The target is the SMI1/KNR4 family protein from Flavobacteriaceae, and the binder is a nanobody; residues are numbered sequentially along each chain.

Target sequence: MGNLPATEKEIAETEIRLGIKLPADYKEFLKIANGYPTYNDAVEPSFEKINQIEYLKNFDPDMIKIWSQKQTEDIGKELNKSIIVAGKQEEQWFLLIPPTDKNDKWKYWKFASWIPGEIEYKNLTEYFLDTINGIE

Starting nanobody: QVQLQESGGGLVQPGGSLRLSCAASGTNLSLSLLGWYRQAPGKERELVASIFPTGLTYYAESVEGRFTISRDNVKNTLYLQMNSLKPEDTAMYYCRDFSRNSWGQGTQVTVSS

Predicted starting complex, target first:
């Protein structure tokens, strides 16, 4: 069961707060459900309400420090840019990672604190389909 | 249900050593990113050390060279060996399982003459 849709105003206020335009598919999801608790939160992180999303570096700066060591720095760089959109009180997170250059695309990661911690998806549709099909 | 329980704290003189333990029940620590935090009175909780399942470690600058984090997967226990203790190491020490987003209740370390 989802919450009521996010309004255009709520989305715009968040984009102002974050200083960035969010990807279109995520904004379309918010207009279906603003906040989305899940049955199996150990596997499928619960999506946050639009006013609760934030940069990961503000939410958990220690995770950034841990992953930013030389041996893991490629992951740490992505985490440092990321916005946590799901799982803030859970074991796994869903992260939106803004492009660095205009030629890059947004990245969509399910992330957990193990190795390998990231699973990358092309978009939200791919993630939701994987969640339905790949629960083992 | 996951439970983490710290032990091994106590009162020690400057230059002394203590070994903290964090025993887990309800979970297997072997695949988890684990760490130790500390919180001194009136201060924010701070990361002291962490260890990946691969054995890769992180240490805060204030403790590097003096503290050693380790794990024993057979005993399902995380350790923090603290050597050359200083008064500024006085704090409540907490273990954290980052992978399960769970915390222990803390064990007090007091370094005083």
């Amino acid at each position: 069961m989802g919450n009521l849709p996010a309004t255009e105003k709520e989305i715009a206020e968040t984009e102002i707060r974050l200083g960035i335009k969010l990807p279109a598919d995520y904004k379309e999801f918010l207009k279906i459900a603003n906040g989305y608790p899940t049955y199996n939160d150990a596997v499928e992180p619960s999506f946050e309400k639009i006013n609760q999303i934030e940069y990961l570096k503000n939410f958990d700066p220690d995770m950034i420090k841990i992953w930013s060591q030389k041996q893991t720095e490629d992951i740490g760089k992505e985490l440092n840019k990321s916005i946590i959109v799901a799982g803030k009180q859970e074991e796994q997170w869903f992260l939106l990672i803004p492009p660095t250059d205009k030629n890059d695309k947004w990245k969509y990661w399910k992330f957990a604190s193990w190795i390998p911690g990231e699973i990358e998806y092309k978009n939200l549709t791919e993630y939701f389909l994987d969640t339905i099909n790949g629960i083992e | 249900q996951v439970q983490l329980q710290e032990s091994g704290g106590g009162l020690v003189q400057p230059g002394g050593s203590l070994r903290l333990s964090c025993a887990a029940s309800g979970t297997n620590l072997s695949l988890s990113l684990l760490g130790w935090y500390r919180q001194a009175p009136g201060k924010e909780r701070e990361l002291v050390a962490s260890i990946f399942p691969t054995g890769l470690t992180y240490y805060a600058e204030s403790v590097e060279g003096r503290f050693t984090i380790s794990r024993d997967n057979v005993k399902n226990t995380l350790y923090l060996q603290m050597n050359s203790l200083k008064p500024e190491d006085t704090a409540m020490y907490y273990c954290r399982d980052f992978s399960r987003n769970s915390w222990g209740q803390g064990t007090q370390v007091t370094v005083s003459s």

Every structure and every binding effect described here is computed by a model rather than measured, so whether any of these designs really binds is unknown.

## T54P/Y58E/F98L

Three loop residues of the binder change at once: T54 and Y58 in CDR2, the second binding loop, and F98 in CDR3, the third. What happens when T54 becomes proline, Y58 becomes glutamate and F98 becomes leucine?

The design scores far below the starting nanobody, which remains the baseline. There, F98 lies against the target's M63 and I66, Y58 rests on the target's Q69, and T54 only grazes I115. The model offers no reliable placement for the three new side chains, so their contacts cannot be compared. Trading an aromatic ring for a negative charge at 58 may contribute, but nothing here separates the three replacements.

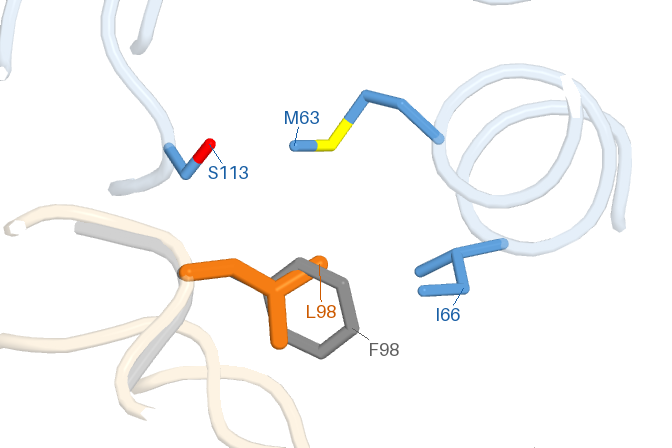
Close-up of F98L laid onto the earlier design's pose, with the target's M63, I66 and S113; the old side chain is gray, the new one orange and the target's residues blue. The close-ups each come from a single predicted structure, whose polar contacts are dashed; the discussion ignores those that don't recur across predictions.

## S32P

S32 sits in CDR1, the first binding loop, and makes no lasting contact with the target. Does a rigid proline there change anything?

Hardly: S32P scores level with the baseline, which stays unchanged. P32 just grazes the target's S113, while the neighborhood trades contacts. L33 adds the target's M63, F52 adds W114, and the backbone of T57 gains a hydrogen bond to Q69. Against that, L56 leaves Q69 and S99 loses its hydrogen bond to the backbone of S113. Gains and losses seem roughly to cancel.

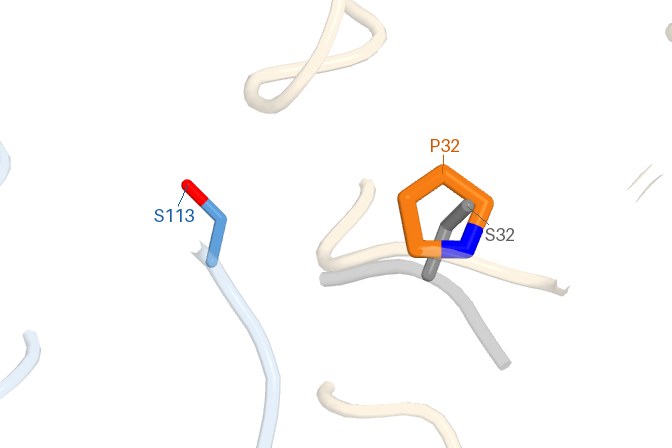
Close-up of S32P, with the target's S113.

## L31T/T57P

Next come two residues at the rim of the interface: L31 in CDR1, which lightly touches the target's W114, and T57 in CDR2, which lightly touches Q69. How does the design fare with threonine at 31 and proline at 57?

It is a better predicted binder, and both replacements carry forward into a new baseline. Their own contacts stay as slight as before. The one listed gain is elsewhere, where F52 now also rests on the target's T72. That is thin evidence for the improvement. One possible factor is that T31 exposes less greasy surface than leucine at a position that buries little, but the two replacements are never tested apart.

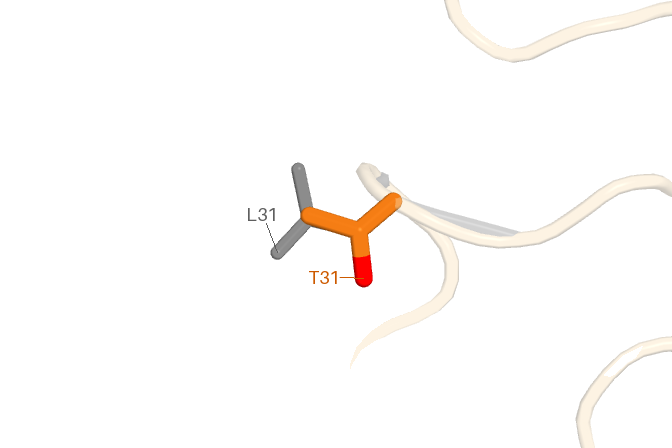
Close-up of L31T, where no target residue is close enough to be drawn.

## F52V/T54P

F52, in CDR2, reaches across the target's I66, W67, T72 and I115. What if it shrinks to valine while T54, which barely meets I115, becomes proline?

Predicted affinity decreases sharply, and the baseline stays put. V52 keeps only a faint touch on I66. P54 does settle against I115, and S99 exchanges its hydrogen bond to the backbone of S113 for another with the same residue. The likeliest cost is the lost aromatic bulk at 52, which the new proline contact does not appear to repay, though the pair cannot be split.

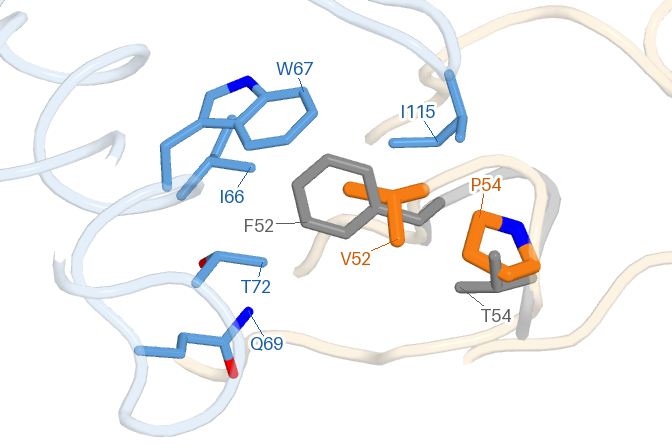
Close-up of F52V/T54P, with the target's I66, W67, Q69, T72 and I115.

## F52W

If position 52 carries a large aromatic, is a larger one better still? Here F52 alone becomes tryptophan.

F52W scores below the baseline, which is kept. The new ring still covers the target's I66, W67 and I115, and it adds S113 and W114 while giving up T72. The price shows up at its neighbors: L56 no longer rests on Q69, and S99 loses its hydrogen bond to the backbone of S113. Since this replacement stands alone, the drop belongs to it. Tryptophan's extra size probably disturbs the residues around it.

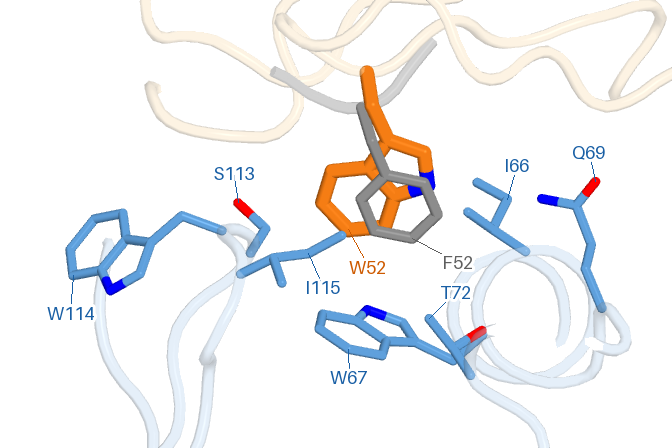
Close-up of F52W, with the target's I66, W67, Q69, T72, S113, W114 and I115.

## L34T/T54N/F98L

F98 is again replaced by leucine, this time alongside L34T in CDR1, at a position with no lasting target contact, and T54N in CDR2. Does this set help or hurt?

The set is a better predicted binder, and all three replacements join the baseline. L98 touches the target's I66 and S113 only lightly, where F98 had lain firmly on M63 and I66. N54 still grazes I115. Around them, P53 moves onto W114, Y58 onto I66, and the backbone of P57 forms a hydrogen bond to Q69, while F52 leaves T72 and S99 loses its bond to the backbone of S113. The smaller side chain at 98 may let CDR2 settle closer, but credit cannot be assigned within the set.

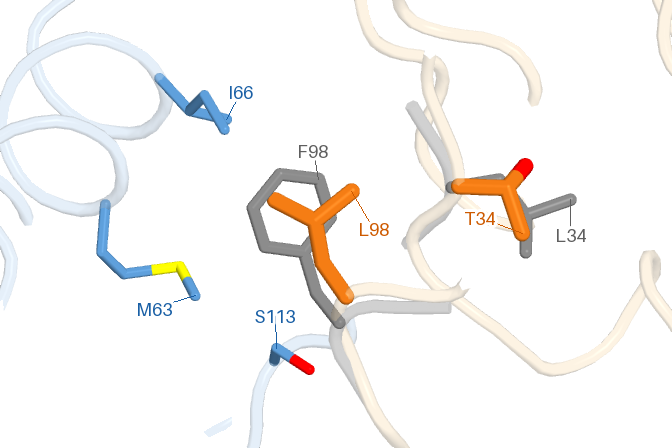
Close-up of F98L/L34T, with the target's M63, I66 and S113.

## L33I/L98Y

L33 in CDR1 covers the target's M63, I66 and S113. What if it becomes isoleucine, while L98 takes on an aromatic ring again, as tyrosine?

This design is a poorer predicted binder, and the baseline holds. On paper the contacts look generous: I33 meets I66, W67 and S113 and pairs backbone to backbone with S113, and Y98 covers M63 and I66. Yet P57 loses its backbone hydrogen bond to Q69, and S99 loses its hydrogen bond to S113. Those lost polar contacts may outweigh the added packing, though the contacts alone do not settle it.

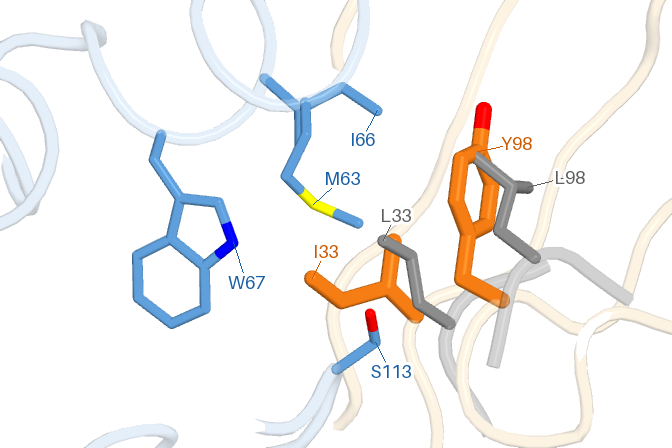
Close-up of L33I/L98Y, with the target's M63, I66, W67 and S113.

## S99T

In CDR3, S99 forms a hydrogen bond with the target's S113. Threonine keeps the hydroxyl group and adds a methyl. Does that small addition matter?

S99T alone scores above the baseline and is carried forward. T99 makes the same hydrogen bond to S113, and no other listed contact accounts for the gain. The extra methyl may hold the side chain more steadily, but this is only an inference.

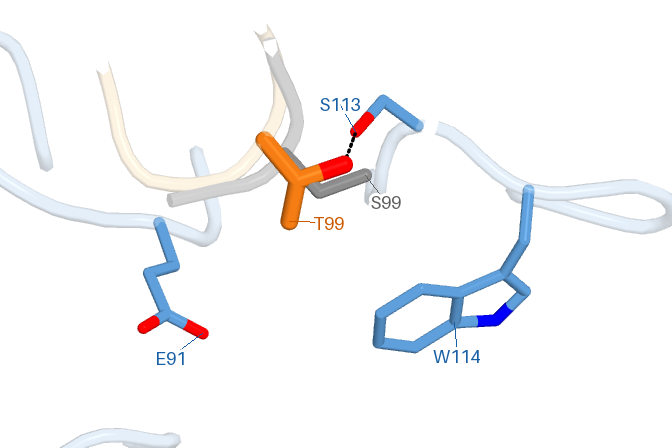
Close-up of S99T, with the target's E91, S113 and W114.

## L56P/R100T

L56 in CDR2 lies over the target's Q69 and Q71, and R100 in CDR3 forms a salt bridge with E91. What follows when the first becomes proline and the second threonine?

Predicted affinity decreases by a large margin, so neither replacement is kept. P56 holds on to Q71 but not Q69, and T100 merely brushes E91. N54 gains a hydrogen bond to the backbone of I115, while P57 loses its own backbone bond to Q69. Removing a positive charge that faces a negative one is a plausible cause, with the change at 56 possibly adding to it.

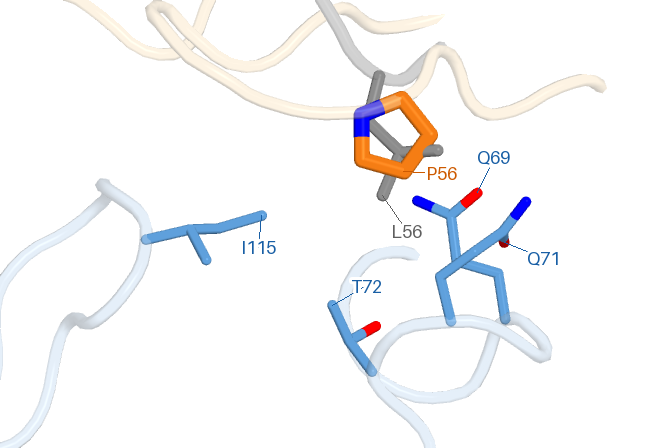
Close-up of L56P, with the target's Q69, Q71, T72 and I115.

## L56I

How particular is position 56? Isoleucine has the same atoms as leucine, only branched differently, and here it is the sole replacement.

It is expected to hurt, and L56 stays in the baseline. I56 still rests on the target's Q71 but no longer on Q69. With nothing else altered, the loss comes from this position, and it suggests that the shape of the side chain matters here as well as its greasiness.

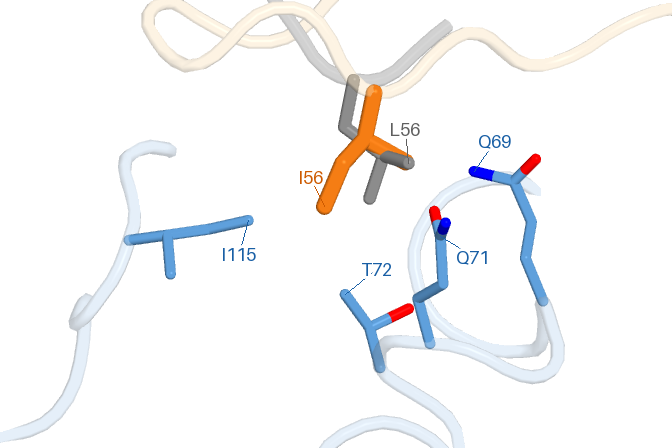
Close-up of L56I, with the target's Q69, Q71, T72 and I115.

## L33S/F52L

Two greasy contacts are now altered together. L33 becomes the small, polar serine, and F52 becomes leucine. Can a polar contact stand in for a buried one?

The design scores far below the baseline, which does not move. S33 forms a hydrogen bond to the backbone of the target's S113 but gives up M63 and I66. L52 still covers I66 and W67 but loses S113 and I115. Y58 picks up Q69. The lost hydrophobic cover probably costs more than the new hydrogen bond returns, with the two shares left unresolved.

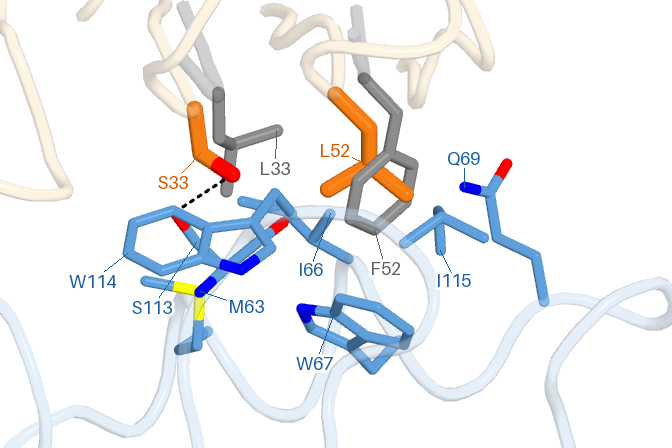
Close-up of F52L/L33S, with the target's M63, I66, W67, Q69, S113, W114 and I115.

## F52L/L98F/T99D

F52L appears again, now with phenylalanine restored at 98 and aspartate at 99. Where does this combination land?

It is a far poorer predicted binder, and the baseline is retained. L52 again loses the target's S113 and I115. F98 rests more firmly on I66, and D99 keeps its hydrogen bond to S113 while adding W114. Elsewhere, L33 leaves S113, P53 leaves W114 and L56 leaves Q69. Local gains in CDR3 thus coincide with a looser fit in the other loops, and the three replacements cannot be ranked.

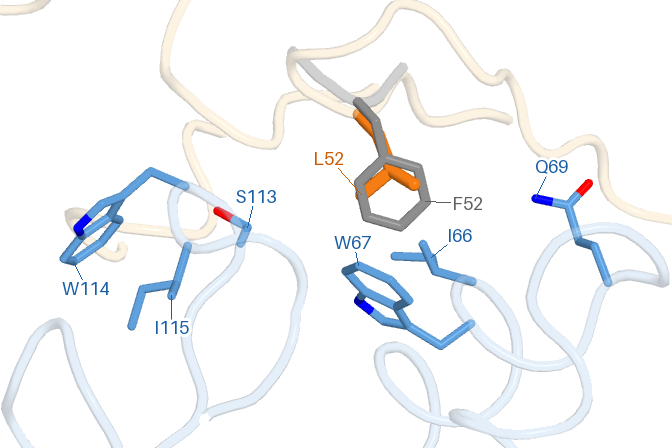
Close-up of F52L, with the target's I66, W67, Q69, S113, W114 and I115.

## L56F/Y58G

Y58 in CDR2 lies against the target's K65 and I66. What if it loses its side chain altogether, as glycine, while L56 grows into phenylalanine?

Predicted affinity falls a long way, and both replacements are dropped. G58 only grazes Q69, and F56 touches Q71 but not Q69. The backbone bond from P57 to Q69 disappears, as does the salt bridge between R100 and the target's E91, although R100 itself is unchanged. Glycine cannot supply the contact a tyrosine ring makes, which probably explains part of the drop.

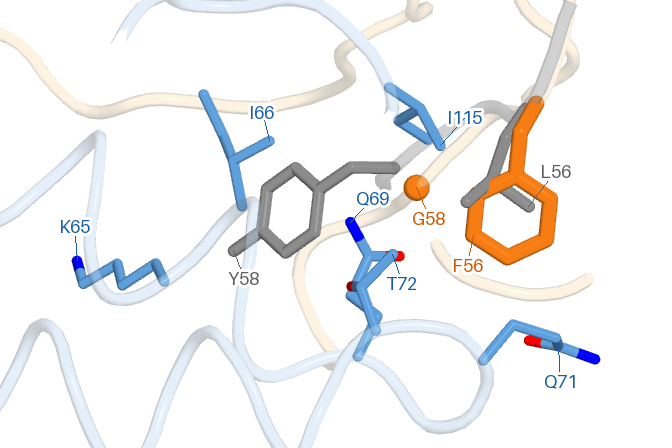
Close-up of L56F/Y58G, with the target's K65, I66, Q69, Q71, T72 and I115.

## F52H/L56I/L98Q

Histidine keeps a ring at 52 but makes it more polar. How does it do beside L56I and a polar glutamine at 98?

The set is expected to hurt badly, and the baseline stands. None of the three new side chains can be placed with confidence, so there are no new contacts to read. L56I alone already scores lower. More polar groups at 52 and 98, facing the target's greasy I66, may deepen the loss.

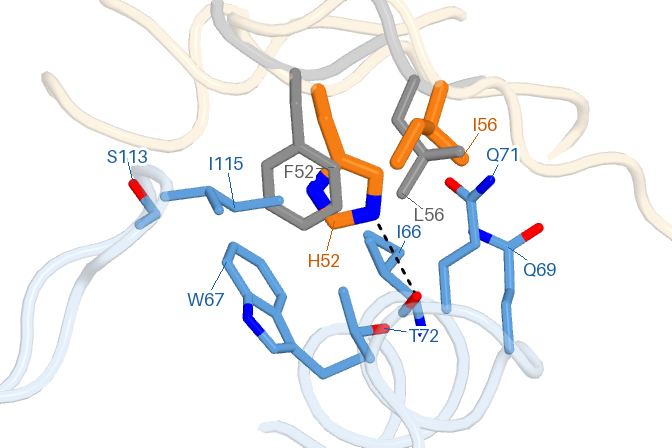
Close-up of F52H/L56I, with the target's I66, W67, Q69, Q71, T72, S113 and I115.

## N28T/T31L/T99S

This design returns 31 to leucine and 99 to serine, and adds N28T in CDR1, where the residue makes no lasting target contact. What does going back do?

It scores below the baseline, which keeps N28, T31 and T99. L31 grazes the target's W114 just as T31 does. S99 even makes an additional hydrogen bond, to the backbone of S113. Meanwhile L56 leaves Q69 and Y58 takes it up. The result fits the earlier gain from S99T, though here the three replacements are mixed.

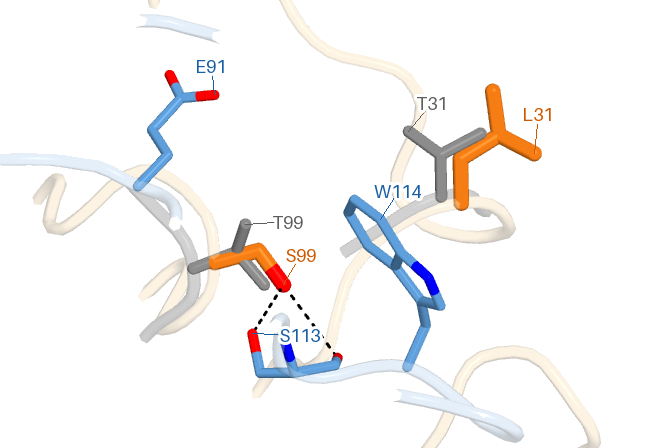
Close-up of T99S/T31L, with the target's E91, S113 and W114.

## F52M/L56A

Methionine is long, flexible and greasy. Can it replace F52 while L56 is cut back to alanine?

Predicted affinity decreases greatly, and neither replacement is adopted. M52 retains the target's I66, W67 and I115 but not S113, and A56 only grazes Q71. Y58 gains Q69, and T99 gains W114 and a hydrogen bond to the backbone of S113. Alanine is probably too small to cover the glutamines, and the new contacts do not make up the difference.

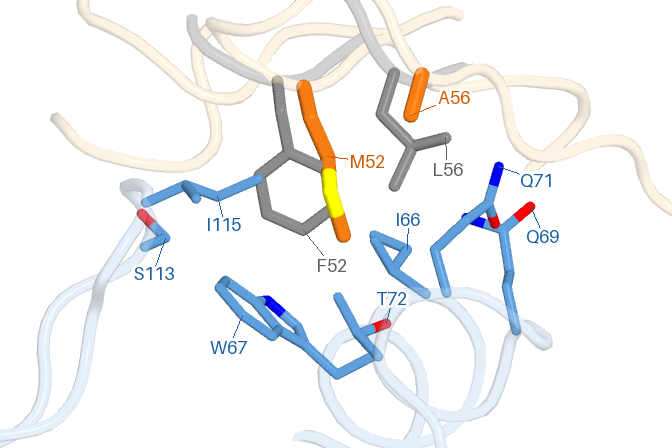
Close-up of F52M/L56A, with the target's I66, W67, Q69, Q71, T72, S113 and I115.

## L33I/P53F/T99H

Finally, one residue changes in each binding loop: L33I, P53F at a proline resting on the target's W114, and T99H at the hydrogen bond to S113. Do bulkier rings at 53 and 99 improve the fit?

The design scores far below the baseline, which is unchanged. The model gives no dependable position for any of the three new side chains, so the contacts cannot say which is at fault. Added bulk at 53 and 99 may be hard to fit, but that remains a guess.

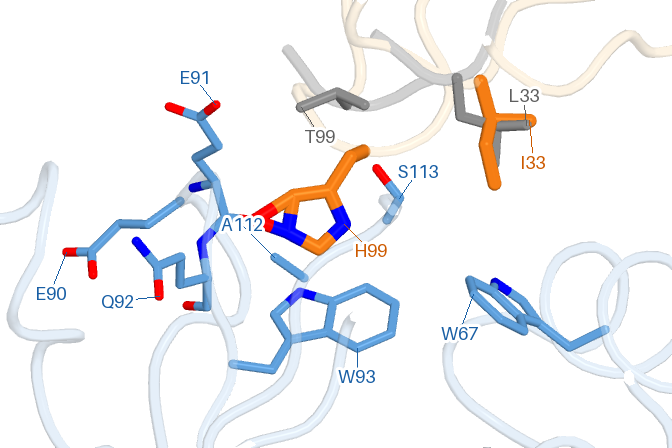
Close-up of T99H/L33I, with the target's W67, E90, E91, Q92, W93, A112 and S113.

## The design that stands

The best design is the one reached with S99T. It carries L31T, L34T, T54N, T57P, F98L and S99T, and its predicted affinity is far above that of the starting nanobody.

Final sequence: QVQLQESGGGLVQPGGSLRLSCAASGTNLSTSLTGWYRQAPGKERELVASIFPNGLPYYAESVEGRFTISRDNVKNTLYLQMNSLKPEDTAMYYCRDLTRNSWGQGTQVTVSS

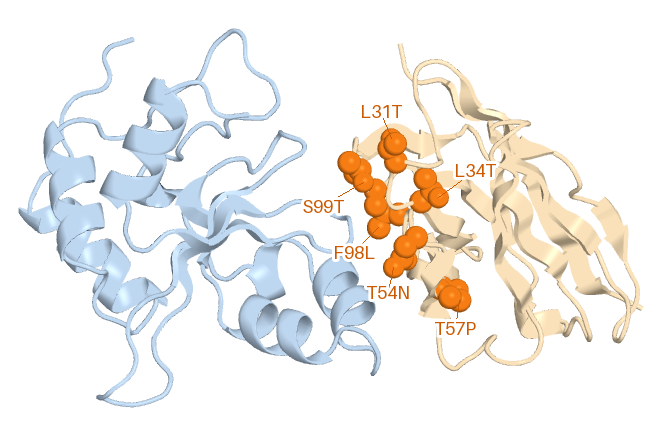
The whole final complex, with the target in pale blue, the binder in pale orange and the side chains that differ from the start as orange spheres.

## What this target wants from a binder

The predictions favor a greasy center with polar contacts around it. The target's I66 is the hub, flanked by M63, W67 and I115. Position 52 does best with phenylalanine: tryptophan alone scores lower, and valine, leucine, methionine and histidine all sit in losing combinations. Leucine is favored at 33, though its replacements were never tested alone. At 56, leucine suits the target's Q69 and Q71; isoleucine alone is worse, and proline, phenylalanine and alanine appear only in designs that fall far.

Around that center, threonine at 99 is favored for its hydrogen bond to S113, and a positive charge at 100 for facing E91. The evidence for R100 is less direct, because its one replacement came with another. Tyrosine at 58 looks worth keeping, with the same caution.

Position 98 depends on its surroundings: leucine belongs to one losing set and one winning set, while the later tyrosine, phenylalanine and glutamine all come in losing ones. Proline at 54 appears only in losing pairs or sets, whereas asparagine arrived with a gain. What the predictions advise against is shrinking or polarizing the greasy contacts, overfilling position 52, and counting contacts as if each were worth the same.